Substitutions in a nanobody modelled against a HypC family chaperone

The target was a protein of the HypC/HybG/HupF family, small chaperones that assist the maturation of nickel-iron hydrogenases. The binder was a nanobody of 125 residues. All structures and binding outcomes described here were computed, and none was measured in an assay.

Target sequence: MCLAIPGKIVKIEGKTAEIDYSGEKRTANTSLIEVNKGDYVIVNAGFIMEKLNKEQAEQAIKEWENAGREDERNR

Starting nanobody sequence: DVQLVESGGGLVNPGGSLRLSCAASGRTSGTYIDGWFRQAPGKEREFVVAIDDAGITIDAVSLEGRFTISRDNAKNTVYLQINSLRPEDTAVYYCASLKVDPDDPDDYYVYEVYWGQGTLVTVSS

Residues are numbered sequentially along each chain, without an antibody numbering scheme. The site on the target combined a loop bearing L32 and I33 with strands bearing I42, N44, F47 and M49 through L52. In the starting model, L98 and V113 of the nanobody's third binding loop, CDR3, lay against target L32 and F47, while framework residues covered target L32, I33, M49 and E50. Each mutant was built from and compared with the parent sequence, meaning the best design up to that point.

1. With L98->F and V113->T swapped in, the nanobody ended up a far weaker binder by prediction. Both original CDR3 residues had rested on target L32 and F47, but the mutant could not be placed reliably, so its contacts were unknown. Added bulk and a new hydroxyl group could each have disturbed this nonpolar patch, and their effects could not be separated.

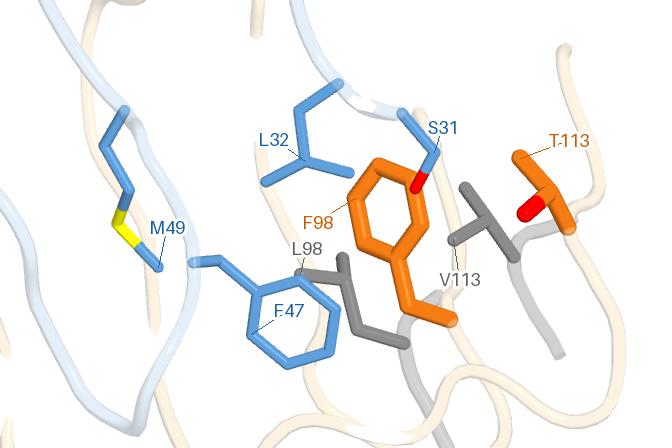
L98->F and V113->T near target S31, L32, F47 and M49, with old side chains in gray, new ones in orange and target residues in blue. In every panel, a dashed line is a polar contact in that particular model; a bond that most other predictions lack is treated as absent in the text.

2. For predicted binding, I33->M in CDR1 was neutral. The isoleucine had only grazed target A45, whereas the longer methionine settled against it, as did nanobody V100. The extra contact brought no evident benefit, and the parent sequence was kept.

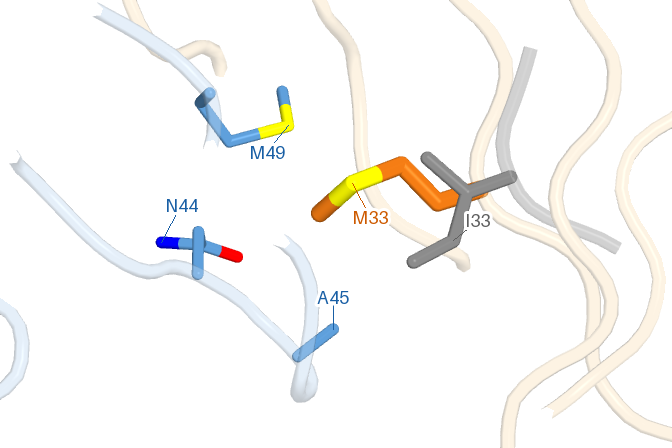
I33->M beside target N44, A45 and M49.

3. The computed affinity of the I58->V mutant was about that of the parent sequence. This CDR2 residue moved from target N44 to target M1. Nanobody I33 and D52 also reached M1, with D52 hydrogen bonding to its backbone. The new contacts may simply have offset the lost one, and valine was not adopted.

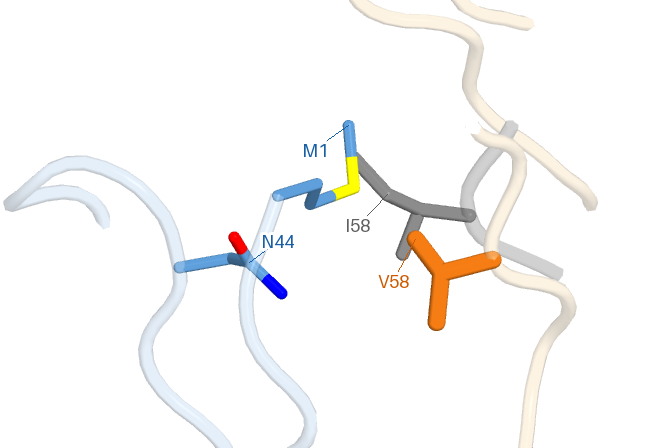
I58->V with target M1 and N44.

4. Introducing V100->A left an equally good binder in the prediction. Valine in this CDR3 position had leaned on target F47, while alanine made no lasting contact. That packing therefore appeared dispensable, though the substitution was not retained.

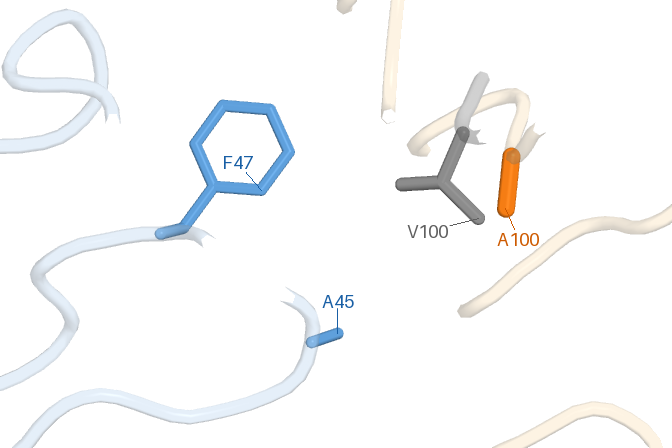
V100->A near target A45 and F47.

5. In the Y108->P mutant, the modelled interaction was strengthened. The tyrosine had lain against target G46 in a loop, whereas the proline met T16, T27 and A28 on the target's strands. Its compact ring may have suited these small side chains, and its restricted backbone may have steadied CDR3. This mutant became the parent sequence.

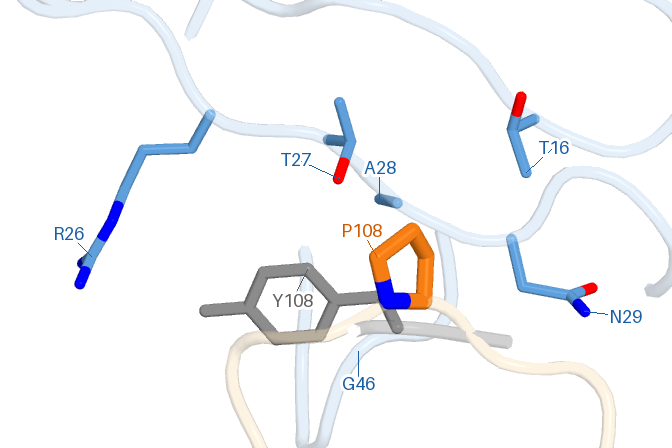
Y108->P among target T16, R26, T27, A28, N29 and G46.

6. Together, L98->F and D106->Y produced a weaker predicted binder. F98 kept target L32 and F47 and added M49, while position 106 of CDR3 exchanged a salt bridge with target R26 for packing on A45. Elsewhere, nanobody D52 reached target M1, Y109 reached T16, and the P108 backbone hydrogen bonded to N29, but V100 left target F47. Either the lost charge pair or crowding at position 98 might have outweighed the gains. Neither substitution was kept.

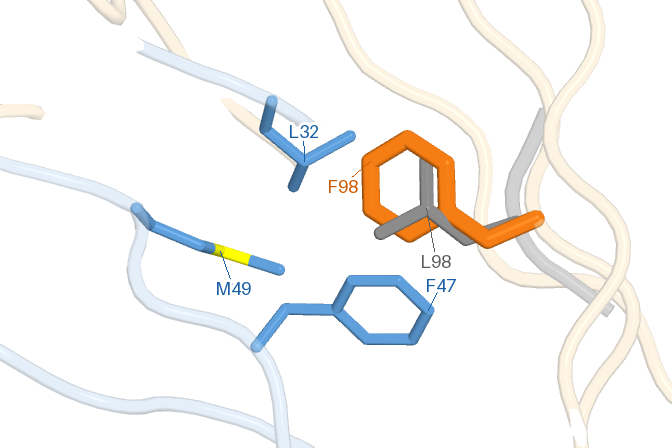
L98->F with target L32, F47 and M49.

7. As far as modelled binding went, L98->H was detrimental. Histidine touched target F47 and M49 but gave up the leucine's contact with target L32. A flat, polar ring was probably a poor replacement for an aliphatic side chain between these hydrophobic residues, and leucine stayed.

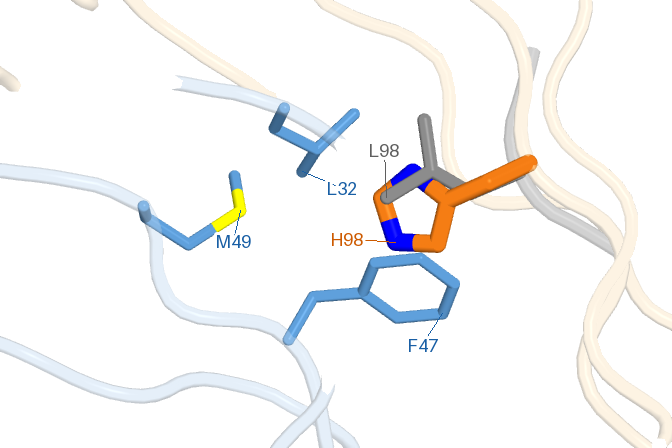
L98->H facing target L32, F47 and M49.

8. Predicted affinity after P105->T was essentially unchanged. The CDR3 proline had merely brushed target A45 and G46, and threonine had no persistent partner. Little seemed to depend on that contact, and the parent sequence stood.

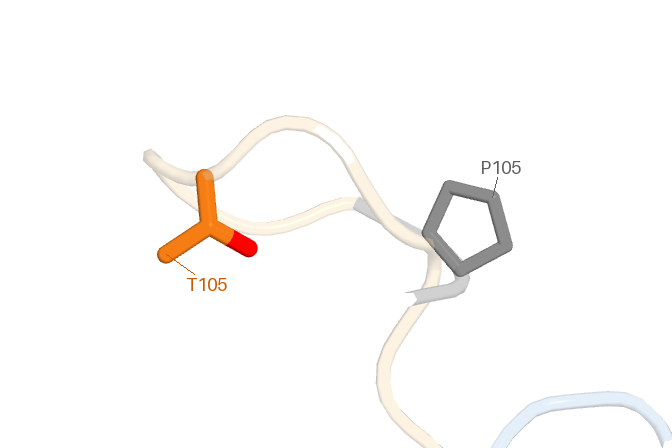
P105->T, with the old binder laid onto the new pose and no target residue near enough to draw.

9. Combining P105->T with Y109->E made the nanobody a stronger binder in the model. Slight contacts disappeared, those of P105 with target A45 and G46 and that of Y109 with target N29, and neither new CDR3 residue engaged the target steadily. Since P105->T alone had been neutral, the gain probably came from Y109->E, by itself or in combination, but the contacts did not explain it. Both substitutions entered the parent sequence.

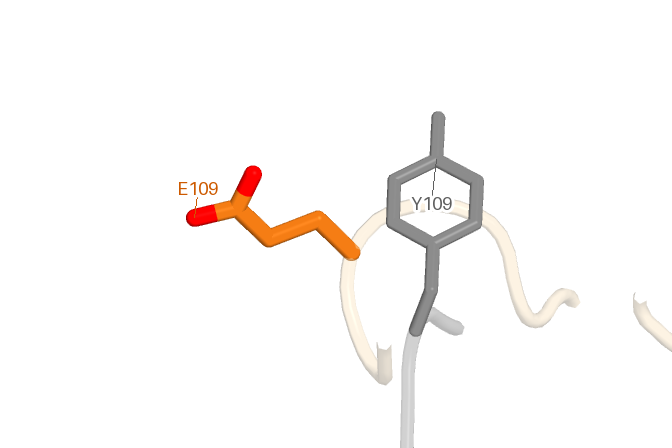
Y109->E, with no target residue close enough to be shown.

10. In the mutant carrying D59->R and L98->E, the predicted interaction was greatly weakened. Position 59 in CDR2 skirted target E50 both before and after, forming no salt bridge. E98 still lay against target L32 and F47, placing a carboxylate on a nonpolar surface. The cost of stripping water from that charge was a plausible cause, although a share for D59->R could not be excluded. The pair was discarded.

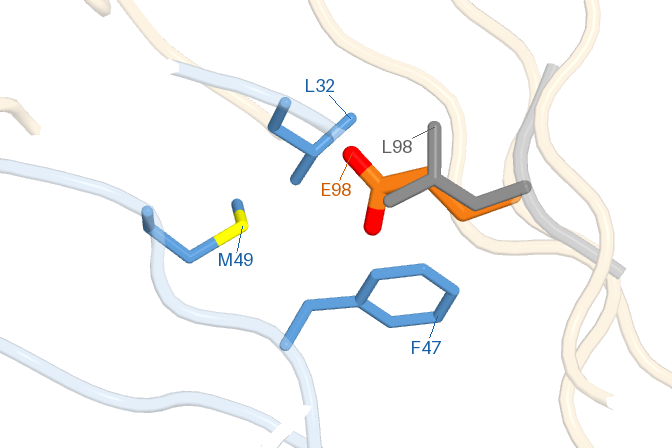
L98->E against target L32, F47 and M49.

11. With V100->I, the nanobody was expected to bind much like the parent sequence. Isoleucine rested on target F47 just as valine had. Enlarging this side chain apparently mattered as little as shortening it, and valine remained.

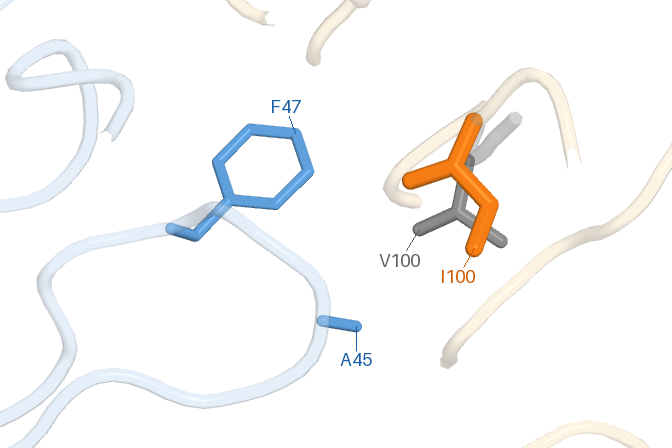
V100->I next to target A45 and F47.

12. The substitution E112->V was neutral for computed binding. Both side chains at this CDR3 position lay at the fringe of target F47, presumably too far out for a hydrophobic replacement to bury useful surface. It was not carried forward.

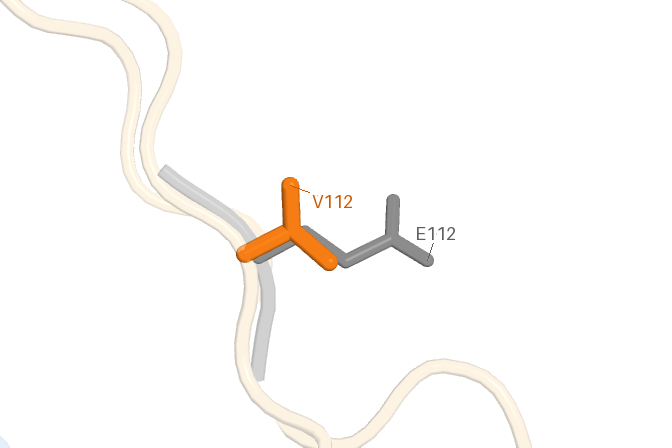
E112->V, with no target residue within drawing range.

13. The modelled affinity of the D104->E mutant matched that of the parent sequence. Neither acidic residue held a contact with the target from this part of CDR3, so lengthening the side chain while keeping its charge had little to alter. Aspartate was retained.

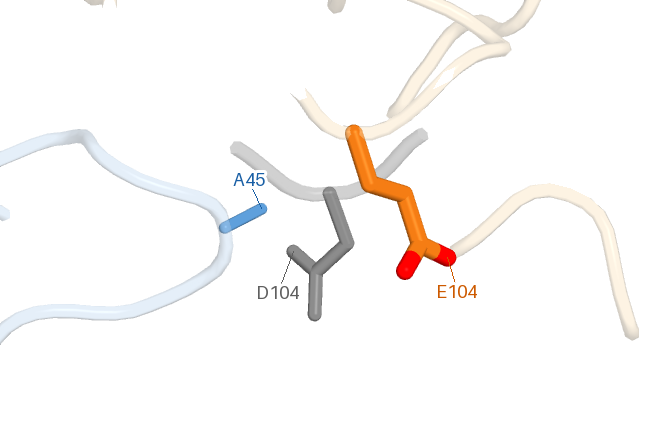
D104->E in the vicinity of target A45.

14. Swapping in I33->R gave a binder of about equal predicted strength. The nanobody's isoleucine had lightly touched target A45 and M49, whereas arginine packed on A45 and hydrogen bonded to N44. A hydrogen bond that replaces bonds to water often yields little, which may have applied here. As with methionine, closer contact brought no advantage, and the parent sequence was unchanged.

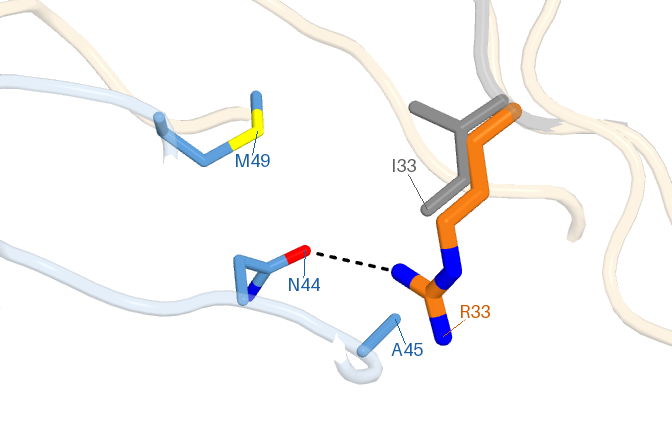
I33->R alongside target N44, A45 and M49.

15. In the L98->V mutant, the computed interaction was weakened. Valine still reached target L32 and F47, but nanobody V100 lost target F47 and Y111 lost target G46. The shorter side chain may have filled the space less well and let CDR3 shift. Together with the histidine result, this suggested that position 98 needed leucine's shape as well as its hydrophobicity, and leucine was kept.

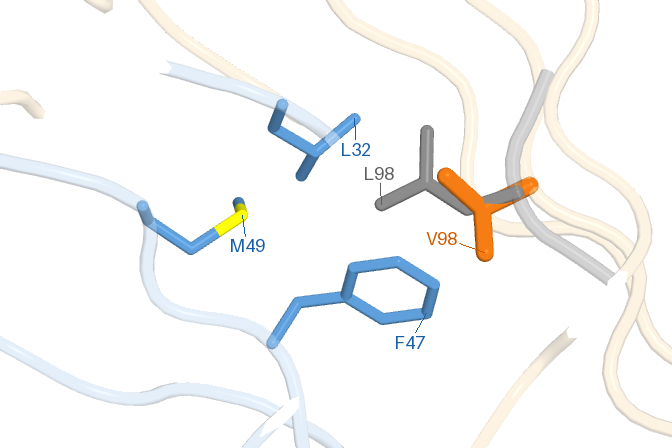
L98->V with target L32, F47 and M49.

16. With D107->N, the nanobody ended up a stronger predicted binder. Neither residue at this CDR3 position made sustained contact with the target. Framework V61 regained its starting contact with target I42, while Y111 left target G46. Removing a charge from this acidic stretch may have altered the loop's conformation, but the contacts offered no clear explanation. The mutant became the parent sequence.

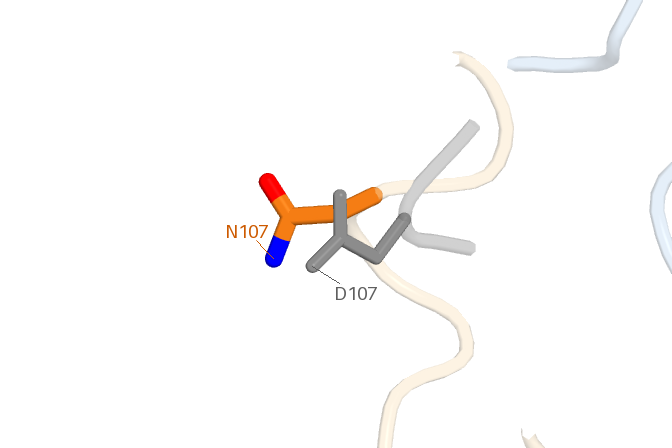
D107->N, with no target residue near enough to appear.

17. For predicted binding, V100->T was neutral. Valine's packing on target F47 gave way to glancing contacts with A45 and F47. Like alanine and isoleucine, the polar threonine was tolerated without benefit, and it was not adopted.

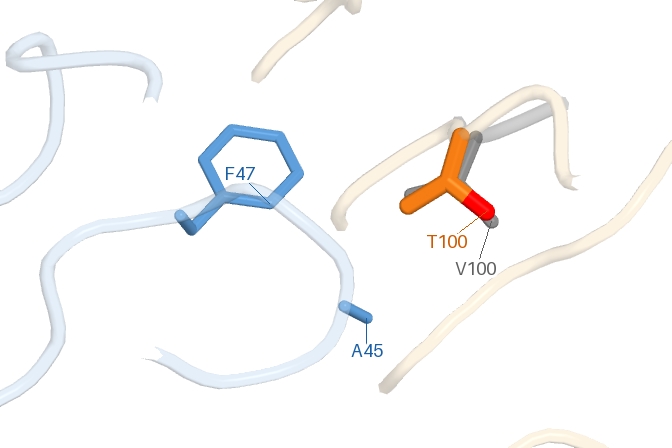
V100->T close to target A45 and F47.

The best design overall was mutant 16, which carried P105->T, D107->N, Y108->P and Y109->E, all in CDR3. It was predicted to bind far better than the starting nanobody.

Final nanobody sequence: DVQLVESGGGLVNPGGSLRLSCAASGRTSGTYIDGWFRQAPGKEREFVVAIDDAGITIDAVSLEGRFTISRDNAKNTVYLQINSLRPEDTAVYYCASLKVDPDDTDNPEVYEVYWGQGTLVTVSS

In its well-defined modelled interface, P108 lay against target T27, A28 and G46 and made a backbone hydrogen bond to N29. E109, which had no steady partner when first introduced, now packed on target T16 and made a backbone hydrogen bond to K15.

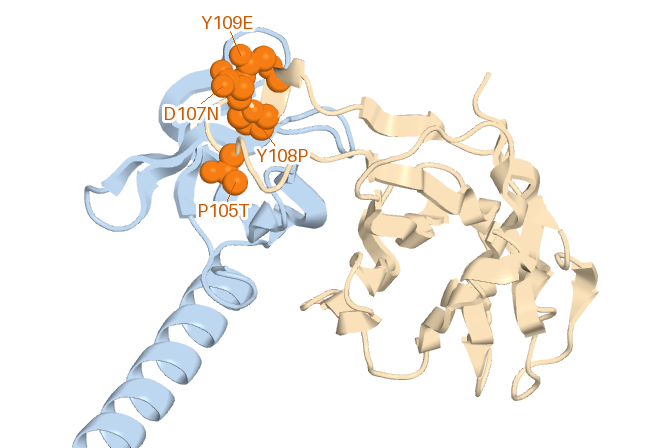
The final complex, with the target in pale blue, the nanobody in pale orange and the side chains that differ from the start as orange spheres.

On this target, the predictions favored nonpolar cover for L32 and F47, supplied by nanobody L98 and V113, with W115 on the former and Y111 on the latter. Leucine was preferred at position 98, where histidine and valine each lowered predicted binding, as did every pair containing phenylalanine or glutamate. The framework supplied the other lasting contacts: nanobody F37 on target L32 and I33, nanobody F47 on target M49 and E50, V61 on target I42 and L52, hydrogen bonds from R45 to target L32 and from V61 and S62 to target E50, and a salt bridge from E44 to target K51. These were never varied, so their best side chains remained unknown.

Further along CDR3, the predictions favored proline at 108 against the target's strands, asparagine at 107, and glutamate at 109 in the company of T105. Nanobody positions 33, 58, 100, 104 and 112 tolerated the substitutions tried but offered no gain. The models argued against polar, charged or resized side chains at position 98, and against judging a substitution by added contacts alone.